# Side-chain replacements in a nanobody against an Oleidesulfovibrio Hpt domain protein

Target, the Hpt domain protein from Oleidesulfovibrio: MATRPMELPVFAPDEAAQHLGLRREDVLYLAGMFLQDVKAWRETLETVAVQPDLLRAAAHRLKGEAANLGAQALRAAAFALESAILSGSCRVQTEELRLALLAELEAFAQEMHDGWQGKEAGVSKVTD

Starting nanobody binder, numbered sequentially along the chain: EVQLVESGGGLVQAGGSLRLSCVASGIPLEDNVNAWYRQPPGNERDWVATIIRGIERAADSVKGRFTVSRDNAKNTLYLQMNSLEPEDTATYYCWDQVDDIWGQGTLVTVSS

Structure prediction before any mutation:
């Protein structure tokens, strides 16, 4: 009988909230805004797939977004891809990590759809 | 490389105001640096205020007195501190949570 591998949480909002002094509701709101961008992220990751500098930059940005959301599995996949590119990993390994990142993006989207409350995204403060 | 530099601290009388700046280099600030923290002498580092994607939060002890803001064109996070009290005396920091990097901090001393 095979043992189950340990997995990072798809969504851990309480941990994300603690570091930024946010309420759980705030993290859910940020997740809802991110859901509106999932298609664009998928398209970005496919568009830059064979352009290492651009792929690294996209992975870095997605790592930051995932950290703010408590999307620990997504963050880890983005970190792994970014790290592999920075260390000069081969194209096969990089492609496997890109596909893994896309899979975690879909997993996060599915998790939020299952638990989405339907609240509208908030209005940004006018403070530029 | 990634660097965060806080500035604007100093000695101020109770009731006074200061504006702190955190300038980021090597990263875009807006995804990585969203909050101010402070470490009072002899105490742990505590969260002060956050601004992220239209959400603003502040610790109860500074609510109404401190305002966080961001200027992405200058890659800078600000903390406007009004009605300062001696209990606000601390070293103030910003934090890149993605790379786990802290700035050196800027000391604020509030005299009674």
């Amino acid at each position: 009988m095979a043992t189950r591998p340990m997995e990072l949480p798809v969504f851990a909002p309480d941990e994300a909230a603690q570091h930024l002094g946010l309420r759980r509701e705030d993290v859910l709101y940020l997740a809802g805004m991110f859901l509106q961008d999932v298609k664009a992220w998928r398209e970005t990751l496919e568009t830059v797939a064979v352009q290492p500098d651009l792929l690294r930059a996209a992975a870095h940005r997605l790592k930051g977004e995932a950290a703010n959301l408590g999307a620990q599995a997504l963050r880890a996949a983005a970190f792994a891809l970014e790290s592999a590119i920075l260390s000069g990993s081969c194209r096969v390994q990089t492609e496997e990590l890109r596909l893994a990142l896309l899979a975690e993006l879909e997993a996060f989207a599915q998790e939020m759809h299952d638990g989405w409350q339907g609240k509208e995204a908030g209005v940004s403060k006018v403070t530029d | 490389e990634v660097q965060l530099v806080e500035s604007g601290g100093g000695l101020v009388q109770a009731g006074g105001s200061l504006r702190l700046s955190c300038v980021a280099s090597g990263i875009p600030l807006e995804d990585n640096v969203n909050a101010w923290y402070r470490q009072p002498p002899g105490n742990e580092r505590d969260w002060v205020a956050t601004i992220i994607r239209g959400i603003e939060r502040a610790a109860d002890s500074v609510k109404g007195r401190f305002t966080v803001s961001r200027d992405n064109a200058k890659n800078t996070l600000y903390l406007q501190m009004n009605s300062l009290e001696p209990e606000d005396t601390a070293t103030y920091y910003c934090w890149d949570q993605v790379d786990d990097i802290w700035g050196q901090g800027t000391l604020v001393t509030v005299s009674s």

All structures and outcomes were computed by structure prediction, and none was measured in an assay.

## 1. Ile27→Val/Arg53→Phe/Asp99→Glu

Ile27→Val/Arg53→Phe/Asp99→Glu gave a much worse predicted binder than the starting design, the first incumbent. In CDR2, Phe53 still packed on target Leu30 but could not reproduce the arginine's salt bridge to target Glu65. In CDR3, Glu99 lost the aspartate's salt bridge to target Lys63, while Val27 in CDR1 made no steady contact. The two lost charge pairs may explain the decline.

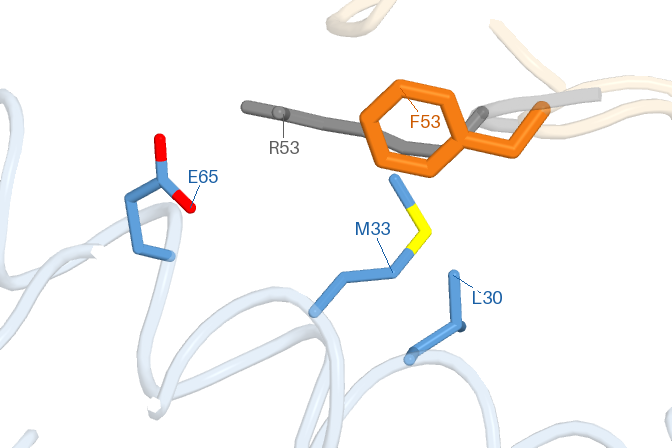
Arg53→Phe with target Leu30, Met33 and Glu65, showing the old side chain in gray, the new one in orange and target residues in blue. These views use one predicted model apiece and draw its polar contacts as dashes; only those that persist from model to model count as bonds in the text.

## 2. Asp31→Tyr/Arg53→Gln/Arg57→Ile

Against the incumbent, Asp31→Tyr/Arg53→Gln/Arg57→Ile lost on predicted binding. Tyr31 in CDR1 exchanged a salt bridge to target Arg61 for a hydrogen bond and wider packing. Gln53 and Ile57 in CDR2 gave up salt bridges to target Glu65 and Asp26, respectively. The added packing apparently did not compensate.

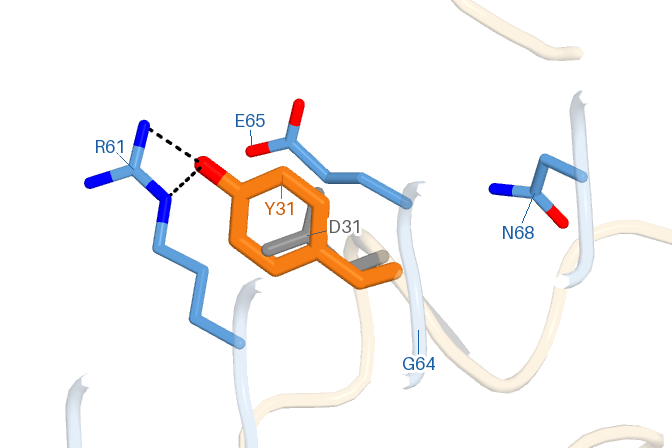
Asp31→Tyr with target Arg61, Gly64, Glu65 and Asn68.

## 3. Glu56→Trp

With Glu56→Trp, predicted binding worsened. Neither side chain at this CDR2 position touched the target steadily. Nearby packing was rearranged, and binder Gln97 lost contact with target Leu20, but the contacts offered no clear explanation.

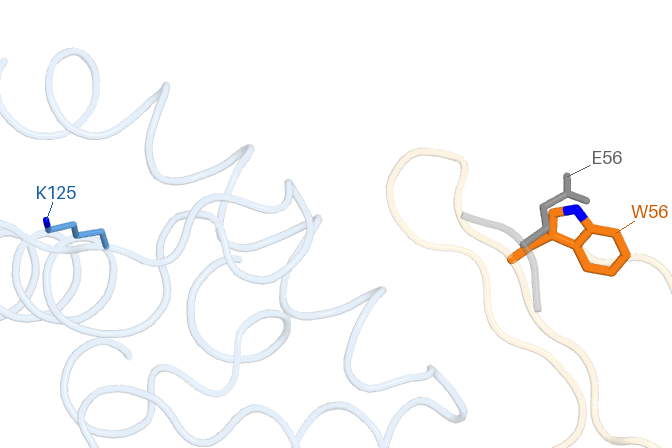
Glu56→Trp with target Lys125.

## 4. Val33→Leu

Val33→Leu on the binder left predicted binding about level with the incumbent. The longer CDR1 side chain reached target Leu20 and Asn68, where valine had made no steady contact. However, binder framework residues Tyr37 and Trp47 lost their hydrogen bonds to the backbone of target His19 and Leu20, possibly cancelling the gain. The replacement was not retained.

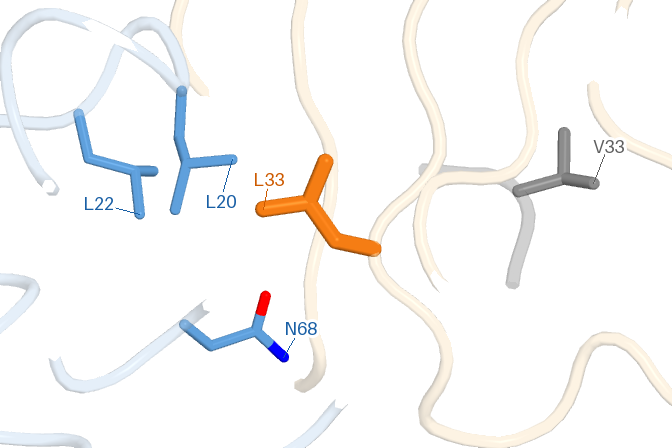
Val33→Leu with target Leu20, Leu22 and Asn68, the old binder superposed on the new pose.

## 5. Asn34→Leu/Arg53→Tyr/Val98→Gln

Asn34→Leu/Arg53→Tyr/Val98→Gln produced a far worse binder in the prediction. The pose shifted, and Tyr53 packed on target Leu30 and Met33 at the expense of the Glu65 salt bridge. Leu34 in CDR1 lost the asparagine's marginal contacts, and Gln98 in CDR3 touched only target Gly64. Binder Asp99 also lost its salt bridge to target Lys63, suggesting a poorly anchored CDR3.

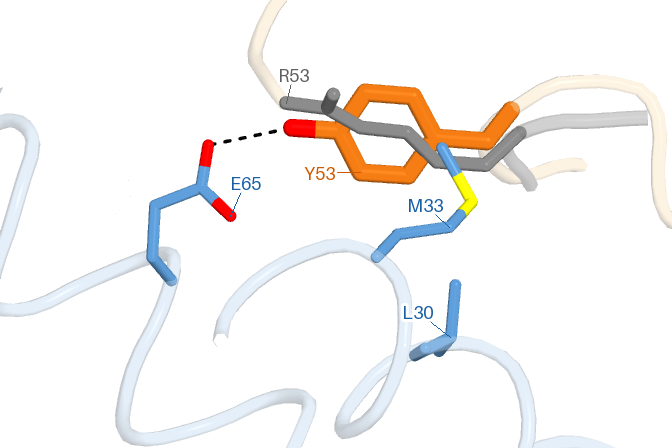
Arg53→Tyr with target Leu30, Met33 and Glu65.

## 6. Arg53→Tyr/Glu56→Thr/Val98→Glu

Compared with the incumbent, Arg53→Tyr/Glu56→Thr/Val98→Glu likely lost on binding. The pose shifted, Tyr53 again reached target Met33, and Thr56 made no steady contact. Glu98 packed on target Arg61 and Gly64 and hydrogen-bonded to Asn68, but the valine's backbone bond to target Arg75 disappeared, as did the binder's Tyr37 and Trp47 hydrogen bonds. No single cause was isolated.

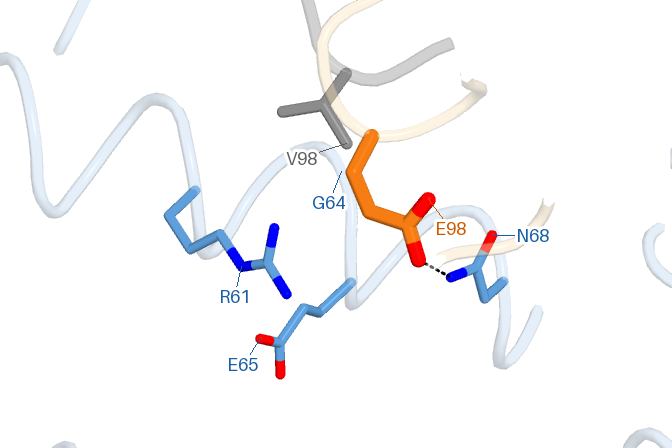
Val98→Glu with target Arg61, Gly64, Glu65 and Asn68, the old binder superposed on the new pose.

## 7. Arg53→Tyr/Val98→Gln/Asp99→Glu

With Arg53→Tyr/Val98→Gln/Asp99→Glu, predicted binding improved, and this mutant became the incumbent. In a shifted pose, Tyr53 packed on target Leu30 and Met33. Gln98 hydrogen-bonded to the backbone of target His60 and packed on Arg61, while Glu99 left target Lys63 to bond with and pack on His60. Binder Trp95 gained contact with target Leu20, although the Tyr37 and Trp47 hydrogen bonds were lost.

Each replacement had appeared in a losing mutant, so the benefit seemed to depend on the combination. The longer polar side chains at 98 and 99 may have anchored CDR3 jointly.

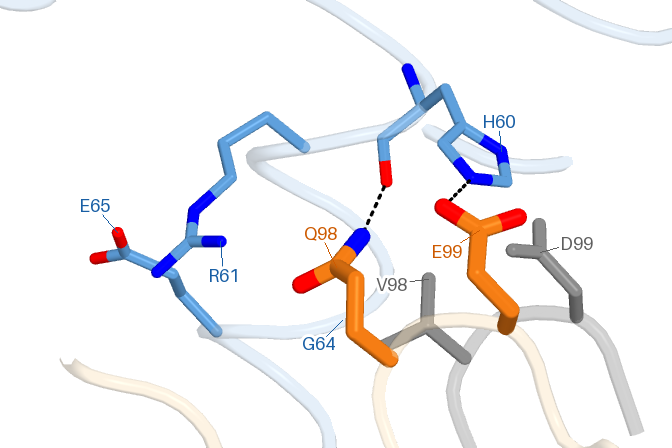
Val98→Gln/Asp99→Glu with target His60, Arg61, Gly64 and Glu65, the old binder superposed on the new pose.

## 8. Ile52→Val/Arg57→Tyr/Gln98→Tyr

Ile52→Val/Arg57→Tyr/Gln98→Tyr sent predicted binding far below the incumbent's. The complex could not be modelled reliably, so the new contacts were unknown. The replacements shortened a CDR2 side chain that had packed on target Leu22 and Leu30, and removed both the arginine paired with target Asp26 and the glutamine bonded to target His60.

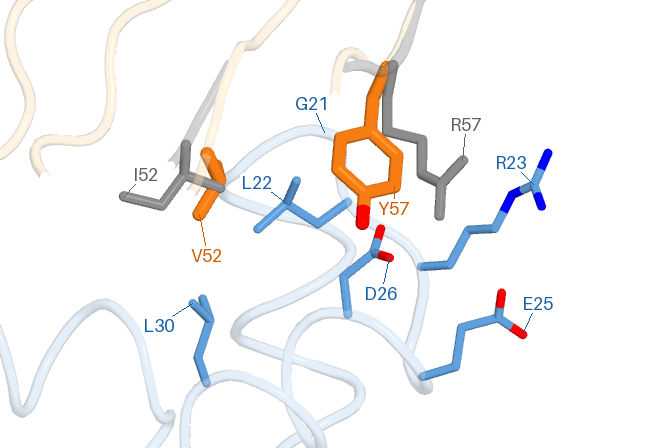
Arg57→Tyr/Ile52→Val with target Leu22, Arg23, Asp26 and Leu30, the mutant superposed on the earlier design's pose.

## 9. Asn32→Glu/Ile55→Trp/Gln97→Trp

Asn32→Glu/Ile55→Trp/Gln97→Trp yielded a much worse predicted binder, with no dependable binding mode. In the incumbent, Asn32 (CDR1) had hydrogen-bonded to target Arg61, Gln97 (CDR3) had done so to target Asn68, and Ile55 (CDR2) had packed on target Asp26 and Tyr29. Two bulky indole rings may have been too much for these sites.

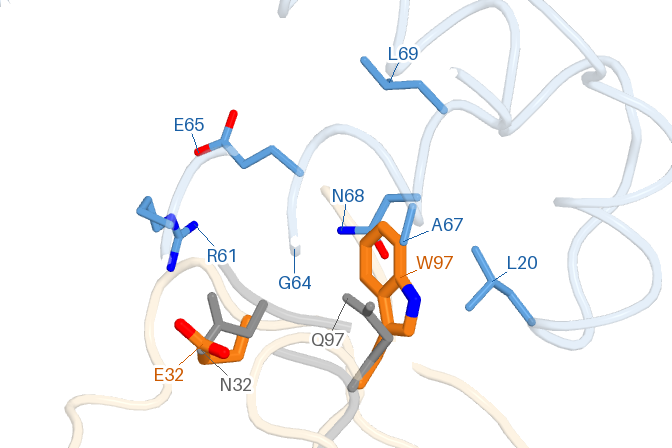
Gln97→Trp/Asn32→Glu with target Leu20, Arg61, Glu65 and Asn68, the mutant superposed on the earlier design's pose.

## 10. Arg57→Leu

Against the incumbent, Arg57→Leu lost heavily on predicted binding, and its placement on the target became uncertain. The arginine had packed along target Leu22 and Arg23 and formed a salt bridge with Asp26. Leucine has neither the reach nor the charge for that role. This single replacement suggested that the salt bridge outweighed any repulsion from target Arg23.

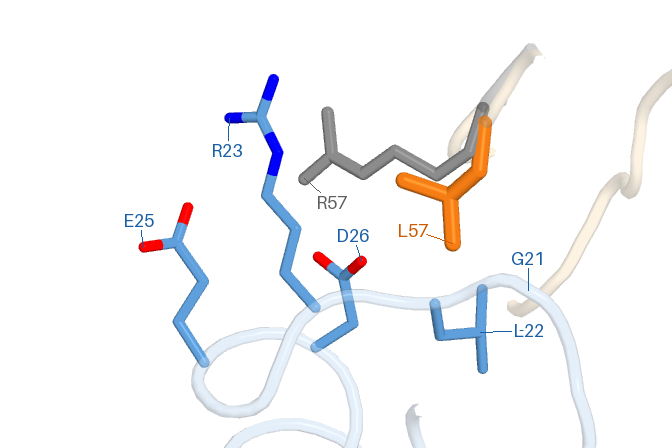
Arg57→Leu with target Leu22, Arg23 and Asp26, the mutant superposed on the earlier design's pose.

## 11. Tyr53→Ile/Arg57→Ser/Gln97→Asp

With Tyr53→Ile/Arg57→Ser/Gln97→Asp, predicted binding worsened sharply. No trustworthy complex emerged. All three side chains became smaller, at positions that had engaged target Leu30 and Met33, Asp26, and Asn68, respectively. Given mutant 10, losing binder Arg57 could have been sufficient, leaving the other two replacements unresolved.

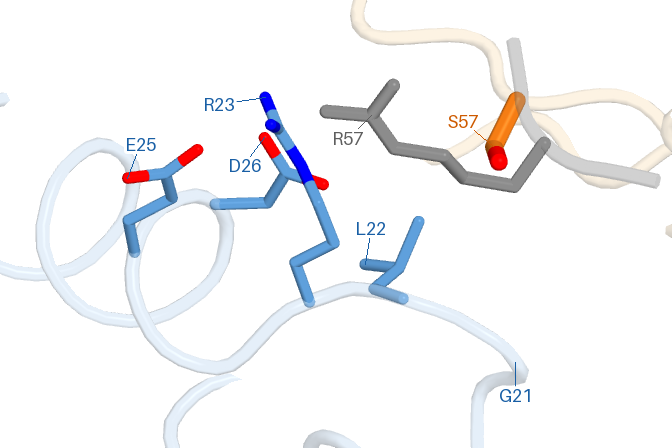
Arg57→Ser with target Leu22, Arg23 and Asp26.

## 12. Val33→Leu

Val33→Leu on the binder raised predicted binding over the incumbent and was carried forward. Valine had packed only on target Asn68, whereas leucine also reached the hydrophobic Leu20. Binder Ile52 and Ile55 lost contact with target Leu22 and Tyr29, respectively.

The same replacement had been neutral in mutant 4, where it displaced framework hydrogen bonds. Those bonds were already absent here, which may have let the added packing count as a net gain.

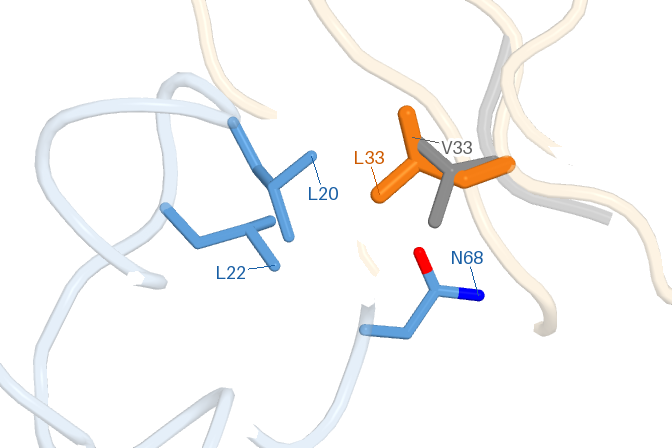
Val33→Leu with target Leu20, Leu22 and Asn68.

## 13. Ile55→Phe

Ile55→Phe made a far worse predicted binder. The ring kept the isoleucine's contacts with target Asp26 and Leu30 and added Leu22 and Tyr29, so lost packing did not explain the result. An aromatic side chain may fit poorly against this helix despite touching more of it.

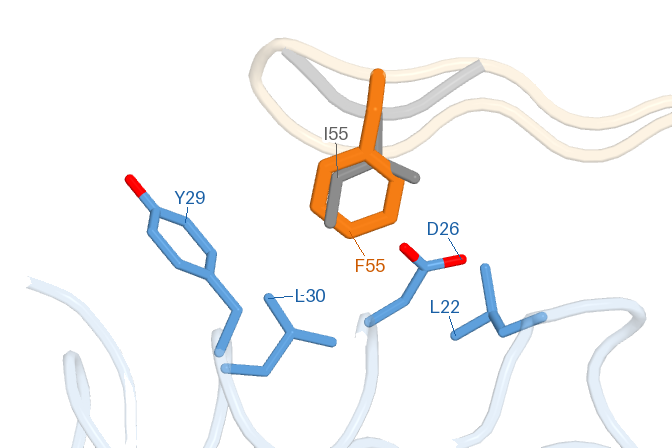
Ile55→Phe with target Leu22, Asp26, Tyr29 and Leu30.

## 14. Asn32→Trp/Leu33→Val/Ile55→His

Relative to the incumbent, Asn32→Trp/Leu33→Val/Ile55→His lost by a wide margin on predicted binding. The mutant had no reliable pose. It removed the asparagine bonded to target Arg61, reversed the extension toward target Leu20 and again placed a ring at binder position 55. Any of these could have contributed.

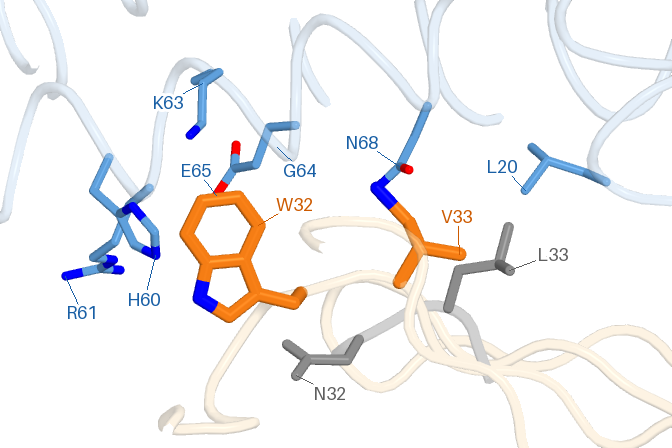
Asn32→Trp/Leu33→Val with target Leu20, Arg61, Glu65 and Asn68.

## 15. Tyr53→Val/Gln97→His/Gln98→Glu

With Tyr53→Val/Gln97→His/Gln98→Glu, predicted binding deteriorated greatly. Val53 touched target Met33 but not Leu30. His97 kept the hydrogen bond to target Asn68 and packed on Leu20 and Ala67, but lost the glutamine's bond to the Gly64 backbone.

Glu98 moved from target His60 to Gly64 and Asn68, and binder Glu99 no longer packed on His60. Unlike a glutamine amide, a carboxylate cannot donate a hydrogen bond to a backbone carbonyl, which may have loosened CDR3.

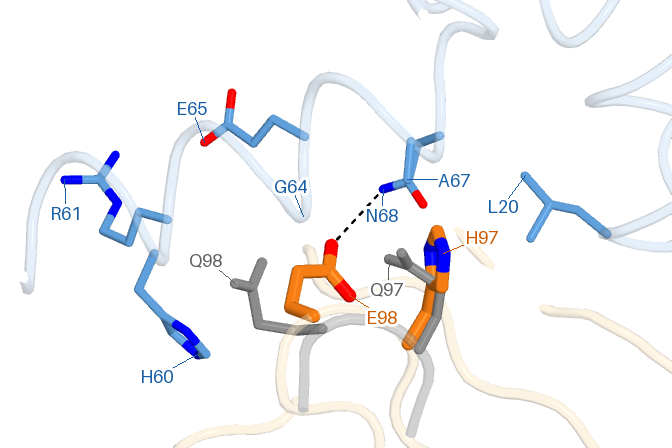
Gln97→His/Gln98→Glu with target Leu20, His60, Gly64, Ala67 and Asn68.

## 16. Tyr53→Met

Tyr53→Met on the binder kept predicted binding roughly flat, and the incumbent remained. Methionine packed on target Leu30 but not Met33, while binder Ile52 regained target Leu22. The ring therefore appeared dispensable when another long, largely nonpolar side chain covered Leu30.

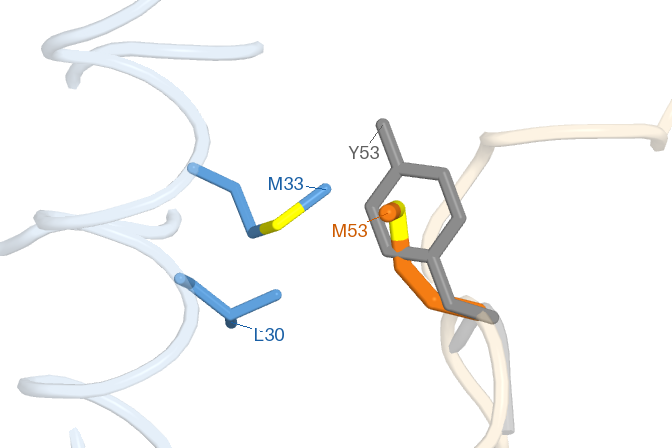
Tyr53→Met with target Leu30 and Met33.

## 17. Arg57→Tyr

Arg57→Tyr resulted in a much worse predicted binder. Tyrosine packed on target Leu22 and Asp26 but formed no salt bridge, and binder Ile55 and Gln97 lost contacts with target Asp26 and Gly64. Neither a regained hydrogen bond from binder Tyr37 nor relief from like charges near target Arg23 compensated. As with leucine, the missing positive charge was the likeliest cause.

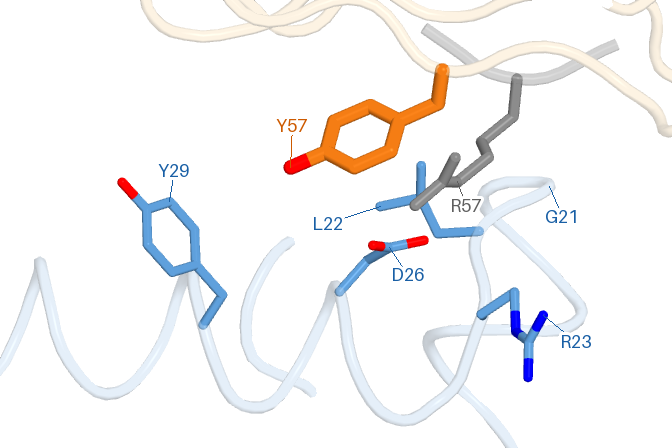
Arg57→Tyr with target Leu22, Arg23, Asp26 and Tyr29.

## 18. Leu33→Ile/Ile52→Met/Glu99→Ser

Against the incumbent, Leu33→Ile/Ile52→Met/Glu99→Ser likely lost substantially on binding. Its orientation on the target could not be established. Two replacements reshaped hydrophobic side chains that had rested on target Leu20 and Leu30, and serine was probably too short to engage target His60 as glutamate had. Their individual effects were not separable.

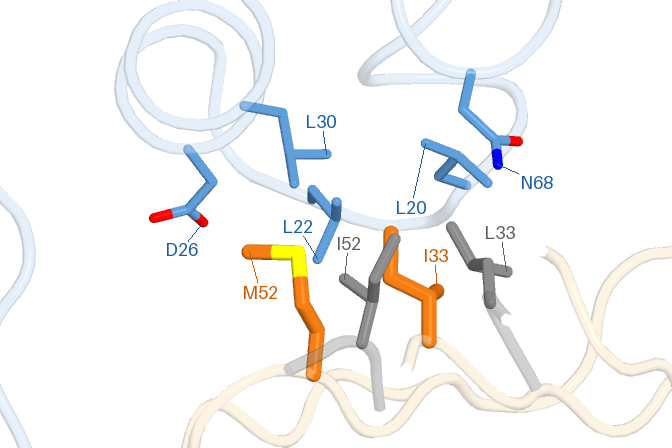
Ile52→Met/Leu33→Ile with target Leu20, Leu22, Leu30 and Asn68.

## 19. Asp31→Asn/Gly54→Asp/Gln98→Met

With Asp31→Asn/Gly54→Asp/Gln98→Met, predicted binding held about steady, and the incumbent stayed. Asp31 had only grazed target Arg61, and neither Asn31 nor Asp54 (CDR2) made steady contact. Met98 lost the hydrogen bond to target His60 but packed on Arg61 and Gly64, suggesting that packing could substitute for that bond.

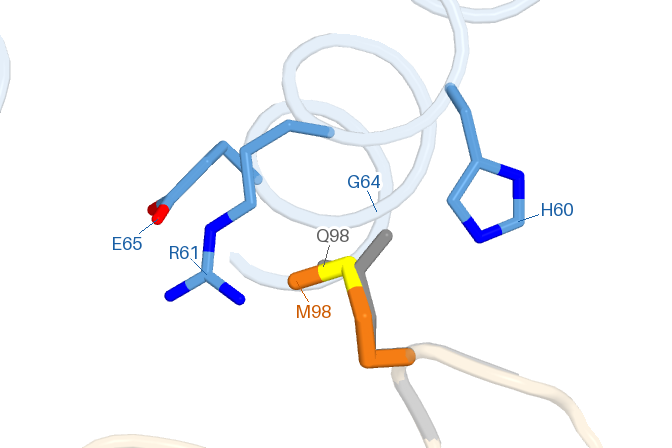
Gln98→Met with target His60, Arg61, Gly64 and Glu65.

## What the predictions favored for this target

The best design was mutant 12, which carried Val33→Leu/Arg53→Tyr/Val98→Gln/Asp99→Glu. It had a confidently modelled interface and far better predicted binding than the starting design.

Final sequence: EVQLVESGGGLVQAGGSLRLSCVASGIPLEDNLNAWYRQPPGNERDWVATIIYGIERAADSVKGRFTVSRDNAKNTLYLQMNSLEPEDTATYYCWDQQEDIWGQGTLVTVSS

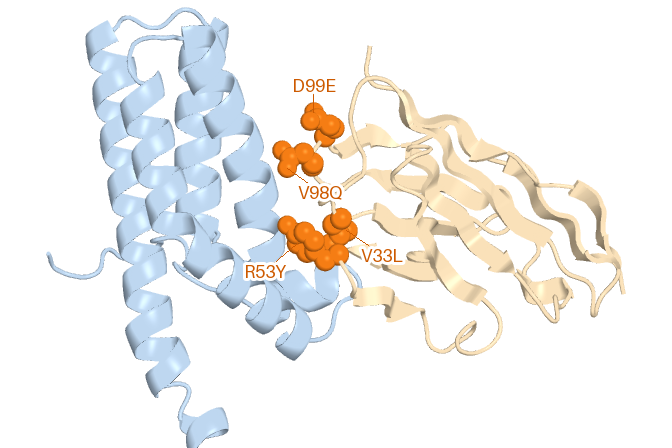
The final complex, with the target in pale blue, the binder in pale orange and side chains differing from the start as orange spheres.

In CDR2, the predictions favored Arg57 paired with target Asp26, beside hydrophobic cover for target Leu30 from Ile52, Ile55 and either tyrosine or methionine at 53. Around target Leu20, they favored leucine at binder position 33, supported by Trp95 and by the hydrogen bond from Thr50 to the target backbone.

On the target helix running from His60 to Asn68, the preferred partners were mostly polar: binder Asn32 for Arg61, Gln97 for Gly64 and Asn68, and Gln98 with Glu99 for His60. Methionine also appeared acceptable at 98. Evidence for these positions came from combined replacements and was less certain.

The predictions argued most clearly against uncharged residues at binder position 57 and rings at 55, and also disfavored tryptophan at 56. Additional contacts did not by themselves improve predicted binding, and replacements were best judged in the context of the surrounding loops and the current pose.